A methionine on a surface loop, flanked by a glycine and a histidine, marks the binding site on this target, a bacterial four-helix bundle copper-binding protein. Another methionine and several acidic residues lie nearby, and the binder is a 90-residue miniprotein. Every structure and binding effect here is computed rather than measured.

Target sequence: MHTVTAMINAHPNTTDGLDVAKLAECIAACFECAATCTSCADACLAEDMVAELRDCIRTDLDCADICATTGMVLSRRTGSDLTTVKAQLEACRVACAECASECEQHAGMHEHCKVCAEACRRCEKACEELLAVIGN

Starting binder: QYKFNAPIYIKIFKGRLKIGLFMRKTASEEEKREAKRAVLRVVLSFFPEPEIMDPPYSLHFSMPASEVNKEKLRRLVERLRGEGFEVRVQ

Predicted structure:
């Protein structure tokens, strides 16, 4: 994700122990996941079996909101400490895992659920890896 | 009315026949095993090498739509209903 990395490098604040590659990947994965989950919820509404997709729709919408917020918070470099950022990352990791699990239940039937599950698993991994190094 | 509280959905999408068993999240491990075994037995009797996905609360089959015609689909649905499933064709 070229633009995300370019903005981190152009920021007047230093990366103070952050792995720029992991930060950039997590920001990019979060926004991609937010867009993908938004689209998948809407695709689920269009399915004939929509009544069976209620849990999938709800977890898609929750995950989209949490991931969008996480991407925005991670893009900010002017905070005084990482307490809120770490808490948001942990919530995002959990939300992505739950959404991936729900979408996986429907991935065999609906390709949009398969694509969404993959985006959620990438975002879950990105959150996990950033959490392991954040504050260094 | 149905032996299994687990509907089966059948559709054709982008040249593939898709069959999906969906179980309630409250289903016991025994209920899941019994339902999955029954649908697997039937589907494999009609289609020798389907692509199979087996997540915790569902079981999915995918095969080229060229492997099914209207009569074979009718017989498949009849057999699945005979095992006690609600079957919905989309």
């Amino acid at each position: 994700m070229h633009t995300v990395t370019a903005m981190i490098n152009a920021h007047p604040n230093t990366t103070d122990g952050l792995d720029v590659a992991k930060l950039a990947e997590c920001i990019a994965a979060c926004f991609e996941c937010a867009a993908t989950c938004t689209s998948c919820a809407d695709a689920c509404l269009a399915e004939d079996m929509v009544a069976e997709l209620r849990d999938c729709i709800r977890t898609d919408l929750d995950c989209a909101d949490i991931c969008a917020t996480t991407g925005m918070v991670l893009s900010r470099r002017t905070g005084s400490d990482l307490t809120t950022v770490k808490a948001q990352l942990e919530a995002c990791r959990v939300a992505c895992a739950e959404c991936a699990s729900e979408c996986e239940q429907h991935a065999g039937m609906h390709e949009h659920c398969k694509v969404c599950a993959e985006a959620c698993r990438r975002c879950e991994k990105a959150c996990e890896e950033l959490l392991a190094v954040i504050g260094n | 009315q149905y032996k299994f509280n687990a509907p089966i959905y059948i559709k054709i999408f982008k040249g593939r026949l898709k069959i999906g068993l969906f179980m309630r999240k409250t289903a016991s491990e025994e209920e899941k095993r019994e339902a999955k075994r029954a649908v697997l037995r039937v589907v494999l009797s009609f289609f020798p090498e389907p692509e199979i996905m087996d997540p915790p609360y569902s079981l999915h089959f995918s095969m080229p739509a060229s492997e099914v015609n209207k009569e074979k689909l009718r017989r498949l649905v009849e057999r699945l209903r005979g095992e006690g499933f609600e079957v919905r064709v989309q």

At the start, binder Tyr9, Lys11, Lys18 and Phe22 together cover target Met49 and Met109, while Met53 and His60 lie along the target's Gln105 to Gly108 stretch. Each variant is made from the incumbent, the best design so far, and compared with it. Its mutations carry forward only if it becomes the incumbent.

Does Y57R/Q90L tend to improve or spoil predicted binding? It tends to improve it, and this variant becomes the incumbent. In a binder loop, Arg57 keeps the tyrosine's contacts with target Gln105 and adds a salt bridge to Glu102. At the binder's end, Leu90 trades target Asp48 for Met49, a suitable nonpolar partner. Either mutation could explain the gain, which comes although binder Lys11 loses its salt bridge to target Glu47.

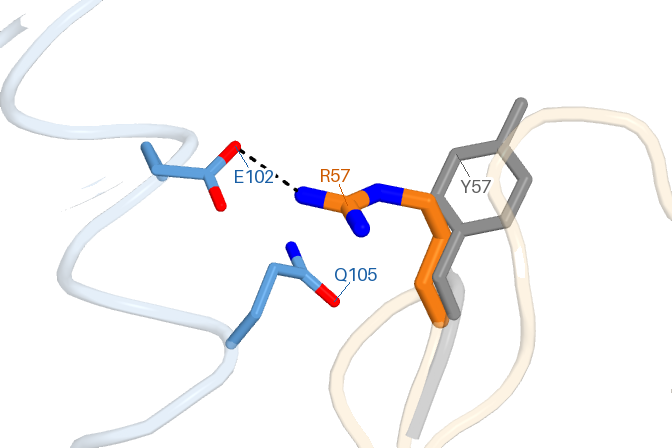
Y57R is shown with the old side chain in gray, the new one in orange, and target Glu102 and Gln105 in blue. Only one of the repeated predictions is pictured each time, with dashes for its possible hydrogen bonds; the text goes by what most predictions agree on, which may be fewer bonds.

Does P7Y/K18T hurt or help modeled binding? It hurts. The new loop tyrosine hydrogen-bonds to target Glu52, but binder Arg24 and Lys25 lose their salt bridges to target Glu52 and Glu102, respectively. On strand 2, Thr18 still touches target Met109 but lacks the lysine's hydrogen bond to the Gly108 backbone. Together, these losses may outweigh the new bond.

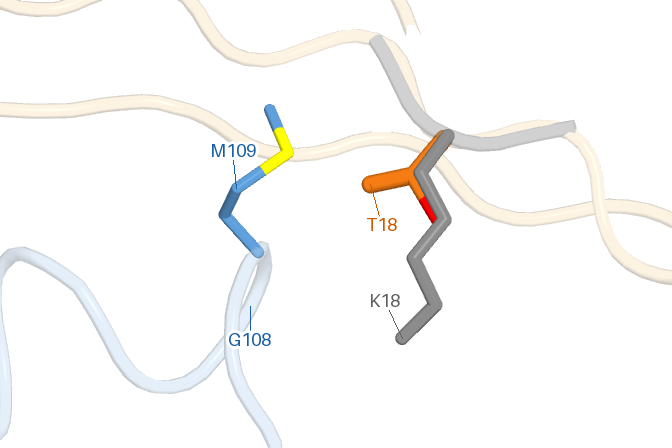
K18T is shown beside target Gly108 and Met109.

Is K11I/P55Y positive, negative or null for predicted affinity? Negative, most likely. On strand 1, Ile11 stays against target Met109 but has no amino group to hydrogen-bond with that residue's backbone or with His110. In its loop, Tyr55 keeps target Glu104 and exchanges Gln105 for Ala107. Binder Lys18 and His60 also lose bonds to the target backbone, so a looser hold on the Met109 loop is a plausible cause.

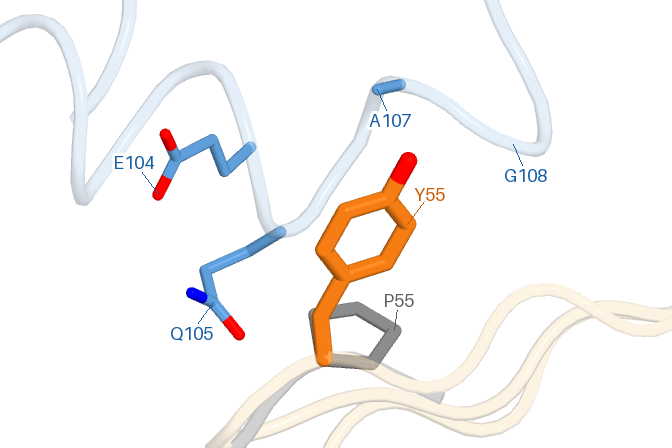
P55Y is shown with target Glu104, Gln105, Ala107 and Gly108.

Does predicted binding survive N5D intact? Yes, it is about the same, and the incumbent stays. Neither asparagine nor aspartate makes lasting contact with the target from this binder loop, which probably explains why the added charge matters little.

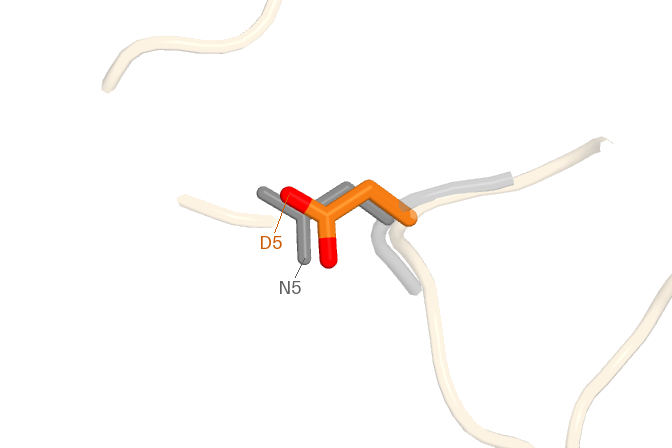
N5D is shown with no target residue near enough to draw.

Is H60M expected to improve binding or spoil it? It is expected to improve it, making this variant the incumbent. On strand 4, histidine hydrogen-bonds to the backbone of target Gln105 and Met109. Methionine gives up those bonds and rests against both residues, as well as His106 and Gly108. Its flexible, nonpolar chain seems to fit this surface better, even though binder Lys25 loses its salt bridge to target Glu102.

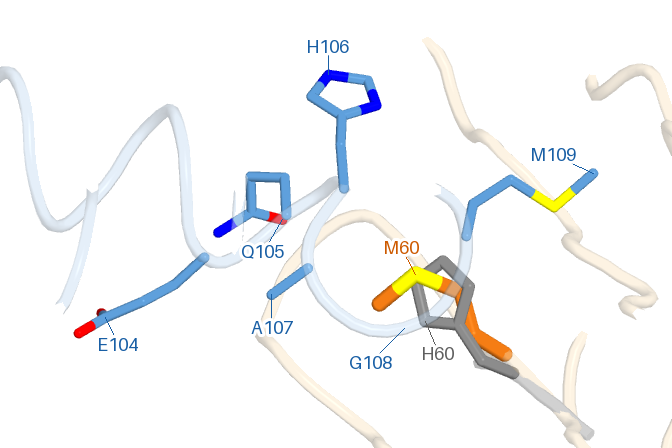
H60M is shown against the target stretch from Glu104 to Met109.

Is Y9T/K18M predicted to hurt or help binding? It hurts, by a wide margin. On strand 1, Thr9 touches both target methionines but loses the tyrosine's packing and hydrogen bond with Glu52. Binder Met18 keeps contact with target Met109 without bonding to Gly108. Threonine is probably too short to span Met49 and Glu52, although either mutation could carry the cost.

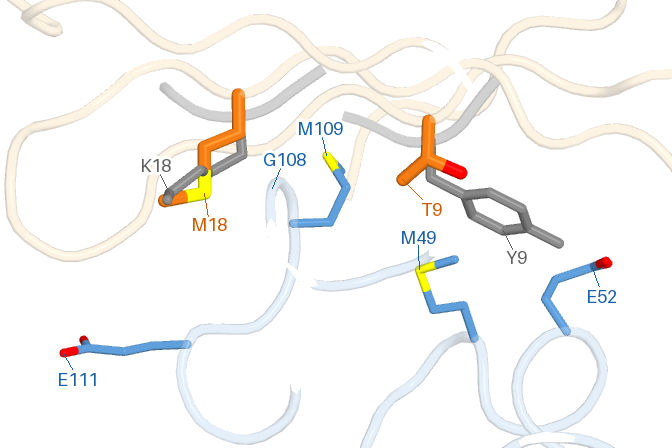
Y9T/K18M is shown with target Met49, Glu52, Gly108 and Met109.

How does F22Y/R24K rate for computed affinity: positive, negative or null? Negative, most likely. On strand 2, Tyr22 preserves the ring's contacts with target Met49, His106 and Met109 and adds a hydrogen bond to His106. In the following loop, Lys24 retains arginine's charge yet loses the salt bridge to target Glu52. Lysine's shorter reach may be responsible, as may a hydroxyl placed among methionines.

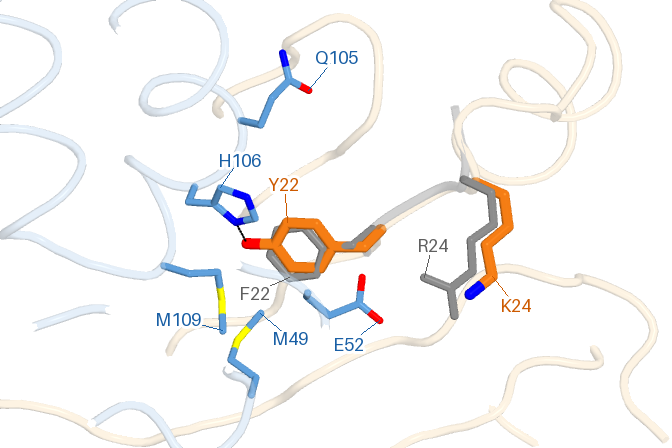
F22Y/R24K is shown with target Met49, Glu52, His106 and Met109.

Does modeled binding come through G20L/F22Y intact? No, it weakens sharply. Gly20, on strand 2, only grazes target Met109, whereas leucine meets both methionines. Binder Tyr22 now leaves those methionines for target Glu52 and Gln105 and hydrogen-bonds to Glu102, while binder Lys25 loses its salt bridge to Asp55. Since Tyr22 keeps the methionines in the previous variant, leucine seems to crowd the ring out.

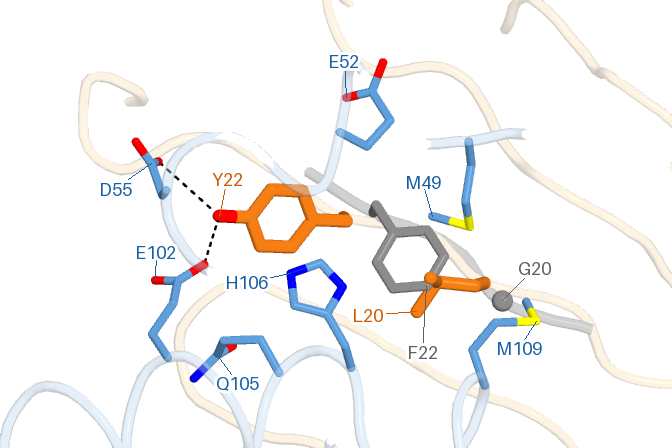
G20L/F22Y is shown with target Met49, Glu52, Glu102, Gln105, His106 and Met109.

Does R57K/M60F tend to improve or spoil computed binding? It tends to spoil it badly. Binder Lys57 holds on to target Gln105 but loses the Glu102 salt bridge. Binder Phe60 touches the same residues as methionine, so any penalty from its rigid ring is not evident in the contacts. The missing bridge is the visible suspect, though neither mutation is tested alone.

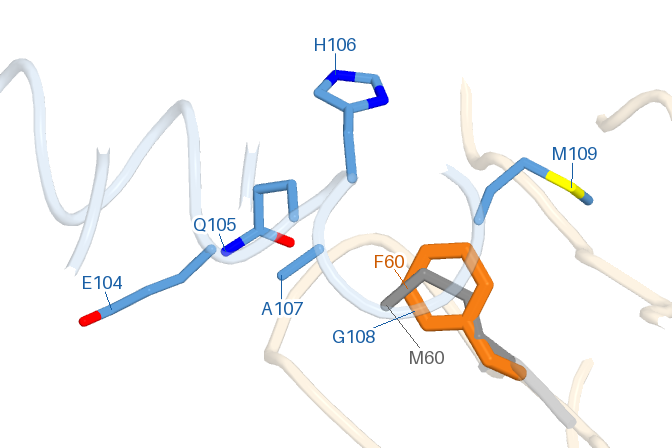
M60F is shown against target residues Glu104 through Met109.

Does K11V/F22Y help or hurt predicted binding? It hurts. Binder Val11 hardly reaches target Met109 and cannot make the lysine's hydrogen bonds to that backbone and His110. Binder Lys18 also loses its bond to target Gly108. Tyr22 keeps the ring's packing and bonds to target His106, which apparently does not compensate.

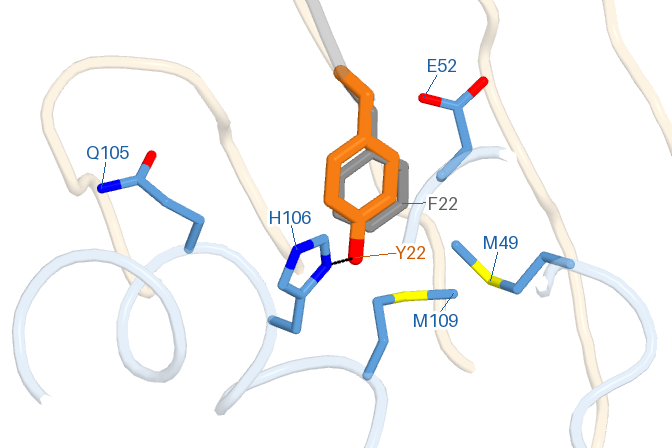
F22Y is shown among target Met49, His106 and Met109.

Is I10V/G20F positive, negative or null for modeled affinity? Strongly negative, most likely. On strand 1, Val10 loses only a glancing contact with target Met109. Binder Phe20 settles on both methionines, but Phe22 loses target Met49, and Lys11 loses its hydrogen bonds to target Met109 and His110. As with leucine, bulk at position 20 appears to displace useful neighbors.

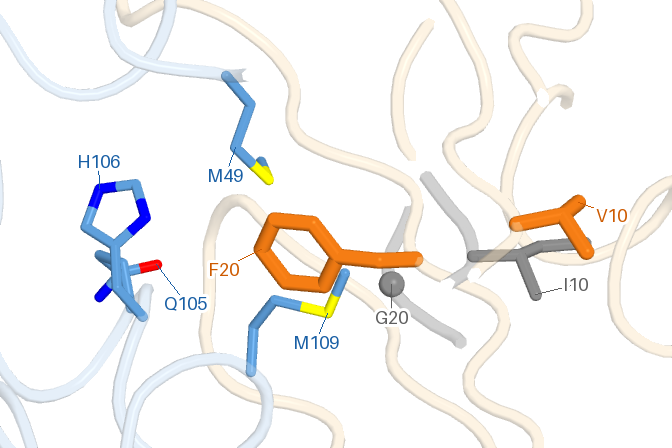
I10V/G20F is shown with target Met49, Gln105, His106 and Met109.

Is binding predicted to survive I19P/L90N intact? No, it weakens. Binder Asn90 touches target Asp48 in place of the leucine's partner, Met49. Position 19 scarcely meets the target either way, but proline lacks a backbone amide hydrogen and may distort strand 2. That would fit the bonds that binder Lys11 and Lys18 lose to the target backbone.

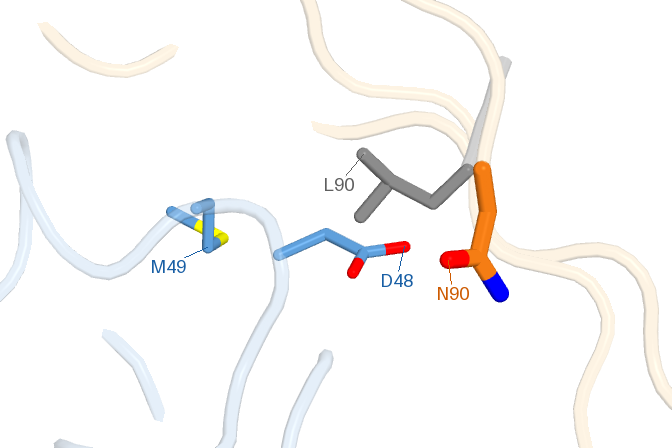
L90N is shown beside target Asp48 and Met49.

Does P7Y/F22A tend to improve or spoil modeled binding? It tends to spoil it severely. Binder Tyr7 lies against target Glu52, which proline only brushes, but Ala22 loses the ring's contacts with target Met49, His106 and Met109. Leaving that central, largely nonpolar patch unfilled is the likelier cause.

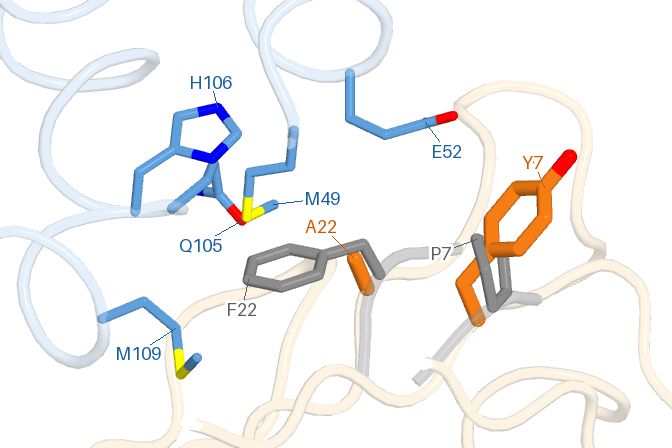
P7Y/F22A is shown with target Met49, Glu52, His106 and Met109.

Is Y9Q/R24G expected to hurt or help binding? It hurts. Binder Gln9 keeps target Met49 but lets go of Glu52, and Gly24 has no side chain to replace the arginine's salt bridge to that same glutamate. Binder Phe22 also slips off Met49. A new salt bridge from binder Lys14 to target Glu111 seems too little to make up the difference.

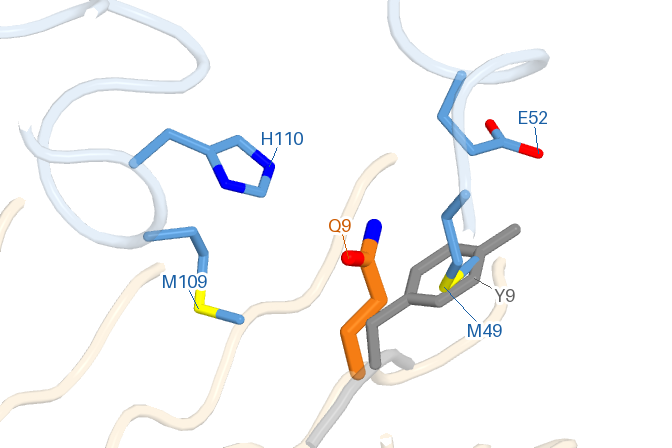
Y9Q is shown with target Met49, Glu52, Met109 and His110.

How does F22Y/P55A rate for predicted affinity: positive, negative or null? Strongly negative, most likely. Both binder positions keep their partners, though Tyr22 makes no hydrogen bond this time, and binder Met60 loses target Gln105 and His106. The contacts explain the size of the drop only in part. Removing proline may loosen the loop leading to strand 4, and an unpaired hydroxyl may add to the cost.

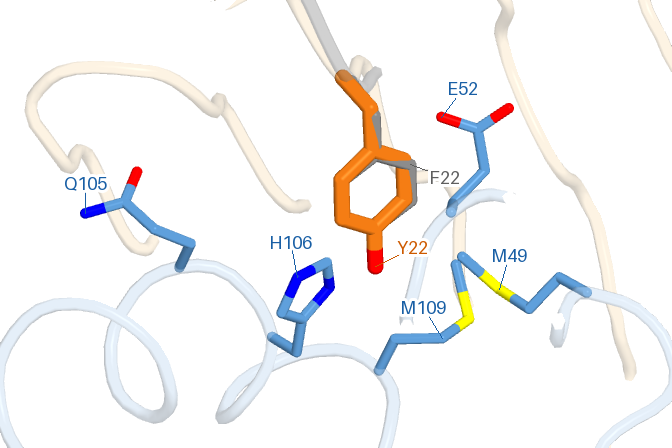
F22Y is shown near target Met49, Gln105, His106 and Met109.

Does computed binding survive Y9V/I19L intact? No, it weakens. Binder Val9 retains target Met49 but neither touches nor bonds to Glu52, while Leu19 stays as marginal to the interface as isoleucine. Binder Arg88 picks up a salt bridge to Glu52 without rescuing the variant. Threonine, glutamine and valine all miss this glutamate, suggesting that the tyrosine's reach matters.

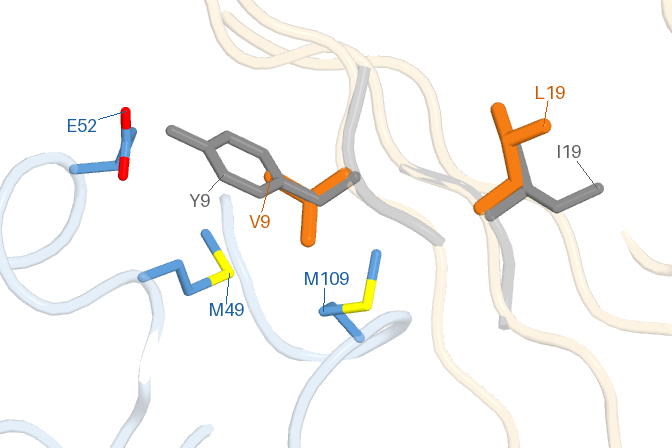
Y9V/I19L is shown with target Met49, Glu52 and Met109.

Is K11E/K25L predicted to improve binding or spoil it? It is predicted to spoil it greatly. Binder Glu11 loses the lysine's hydrogen bonds to target Met109 and His110 and brings a negative charge close to Glu47. In its loop, Leu25 gives up the salt bridge to target Asp55. Both mutations remove positive charge facing an acidic surface, so both plausibly contribute.

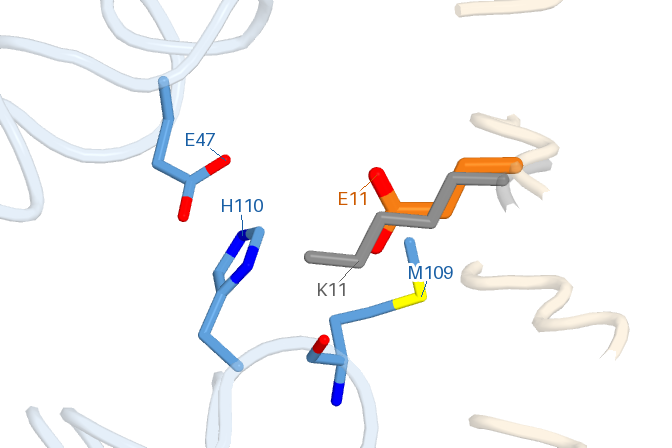
K11E is shown with target Glu47, Met109 and His110.

Does I10M/M53F hurt or help modeled binding? It helps, and this variant becomes the incumbent. On strand 3, Phe53 covers target Ala107 and Gly108, as methionine does, and binder Met10 remains at the fringe of target Met109. Binder Lys18 even loses its bond to Gly108, so the contacts do not explain the gain. A flat ring may sit better on these small residues, or Met10 may act within the binder's fold.

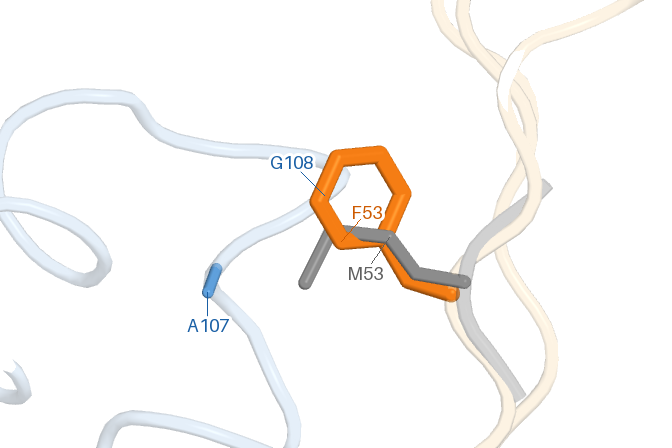
M53F is shown beside target Ala107 and Gly108.

Is F22R positive, negative or null for expected affinity? Negative, most likely. Binder Arg22 keeps target His106 but loses both methionines, and new contacts from binder Glu51 and Phe53 to target Lys114 do not offset this. As a lone mutation, it is good evidence that this spot prefers a nonpolar ring to a charge, despite the acidic surroundings.

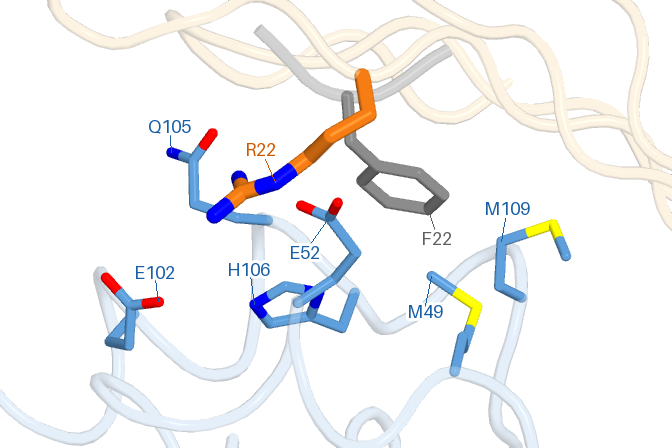
F22R is shown with target Met49, Glu52, Glu102, His106 and Met109.

The best design overall carries I10M/M53F/Y57R/H60M/Q90L. It is predicted to bind far better than the starting binder, and its interface is modeled with confidence.

Final binder: QYKFNAPIYMKIFKGRLKIGLFMRKTASEEEKREAKRAVLRVVLSFFPEPEIFDPPRSLMFSMPASEVNKEKLRRLVERLRGEGFEVRVL

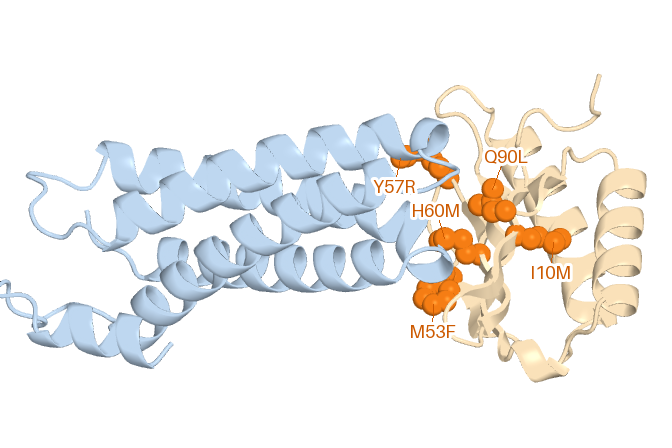
The whole final complex is shown with the target in pale blue, the binder in pale orange, and side chains that differ from the start as orange spheres.

Against this target, the predictions favor a nonpolar center with a positively charged rim. In the center, they favor a phenyl ring at binder position 22 across target Met49, His106 and Met109, a flexible methionine at 60 along Gln105 to Met109, and a tyrosine at 9 spanning Met49 and Glu52. Binder Phe53 and Leu90 extend the nonpolar cover, although each is supported only as part of a pair.

At the rim, they favor long basic side chains: binder Lys11 for target Glu47, His110 and the Met109 backbone, Lys25 for Asp55, and Arg57 for Glu102. Binder Arg24 also seems worth keeping, though its bridge to target Glu52 is absent from the final model.

Mostly on the evidence of paired mutations, the predictions argue against bulk at binder position 20, acidic or short nonpolar residues at 11, lysine in place of Arg24 or Arg57, and replacing Pro55. They also favor leaving Phe22 alone, since every variant that shrinks it, charges it or adds a hydroxyl fares worse.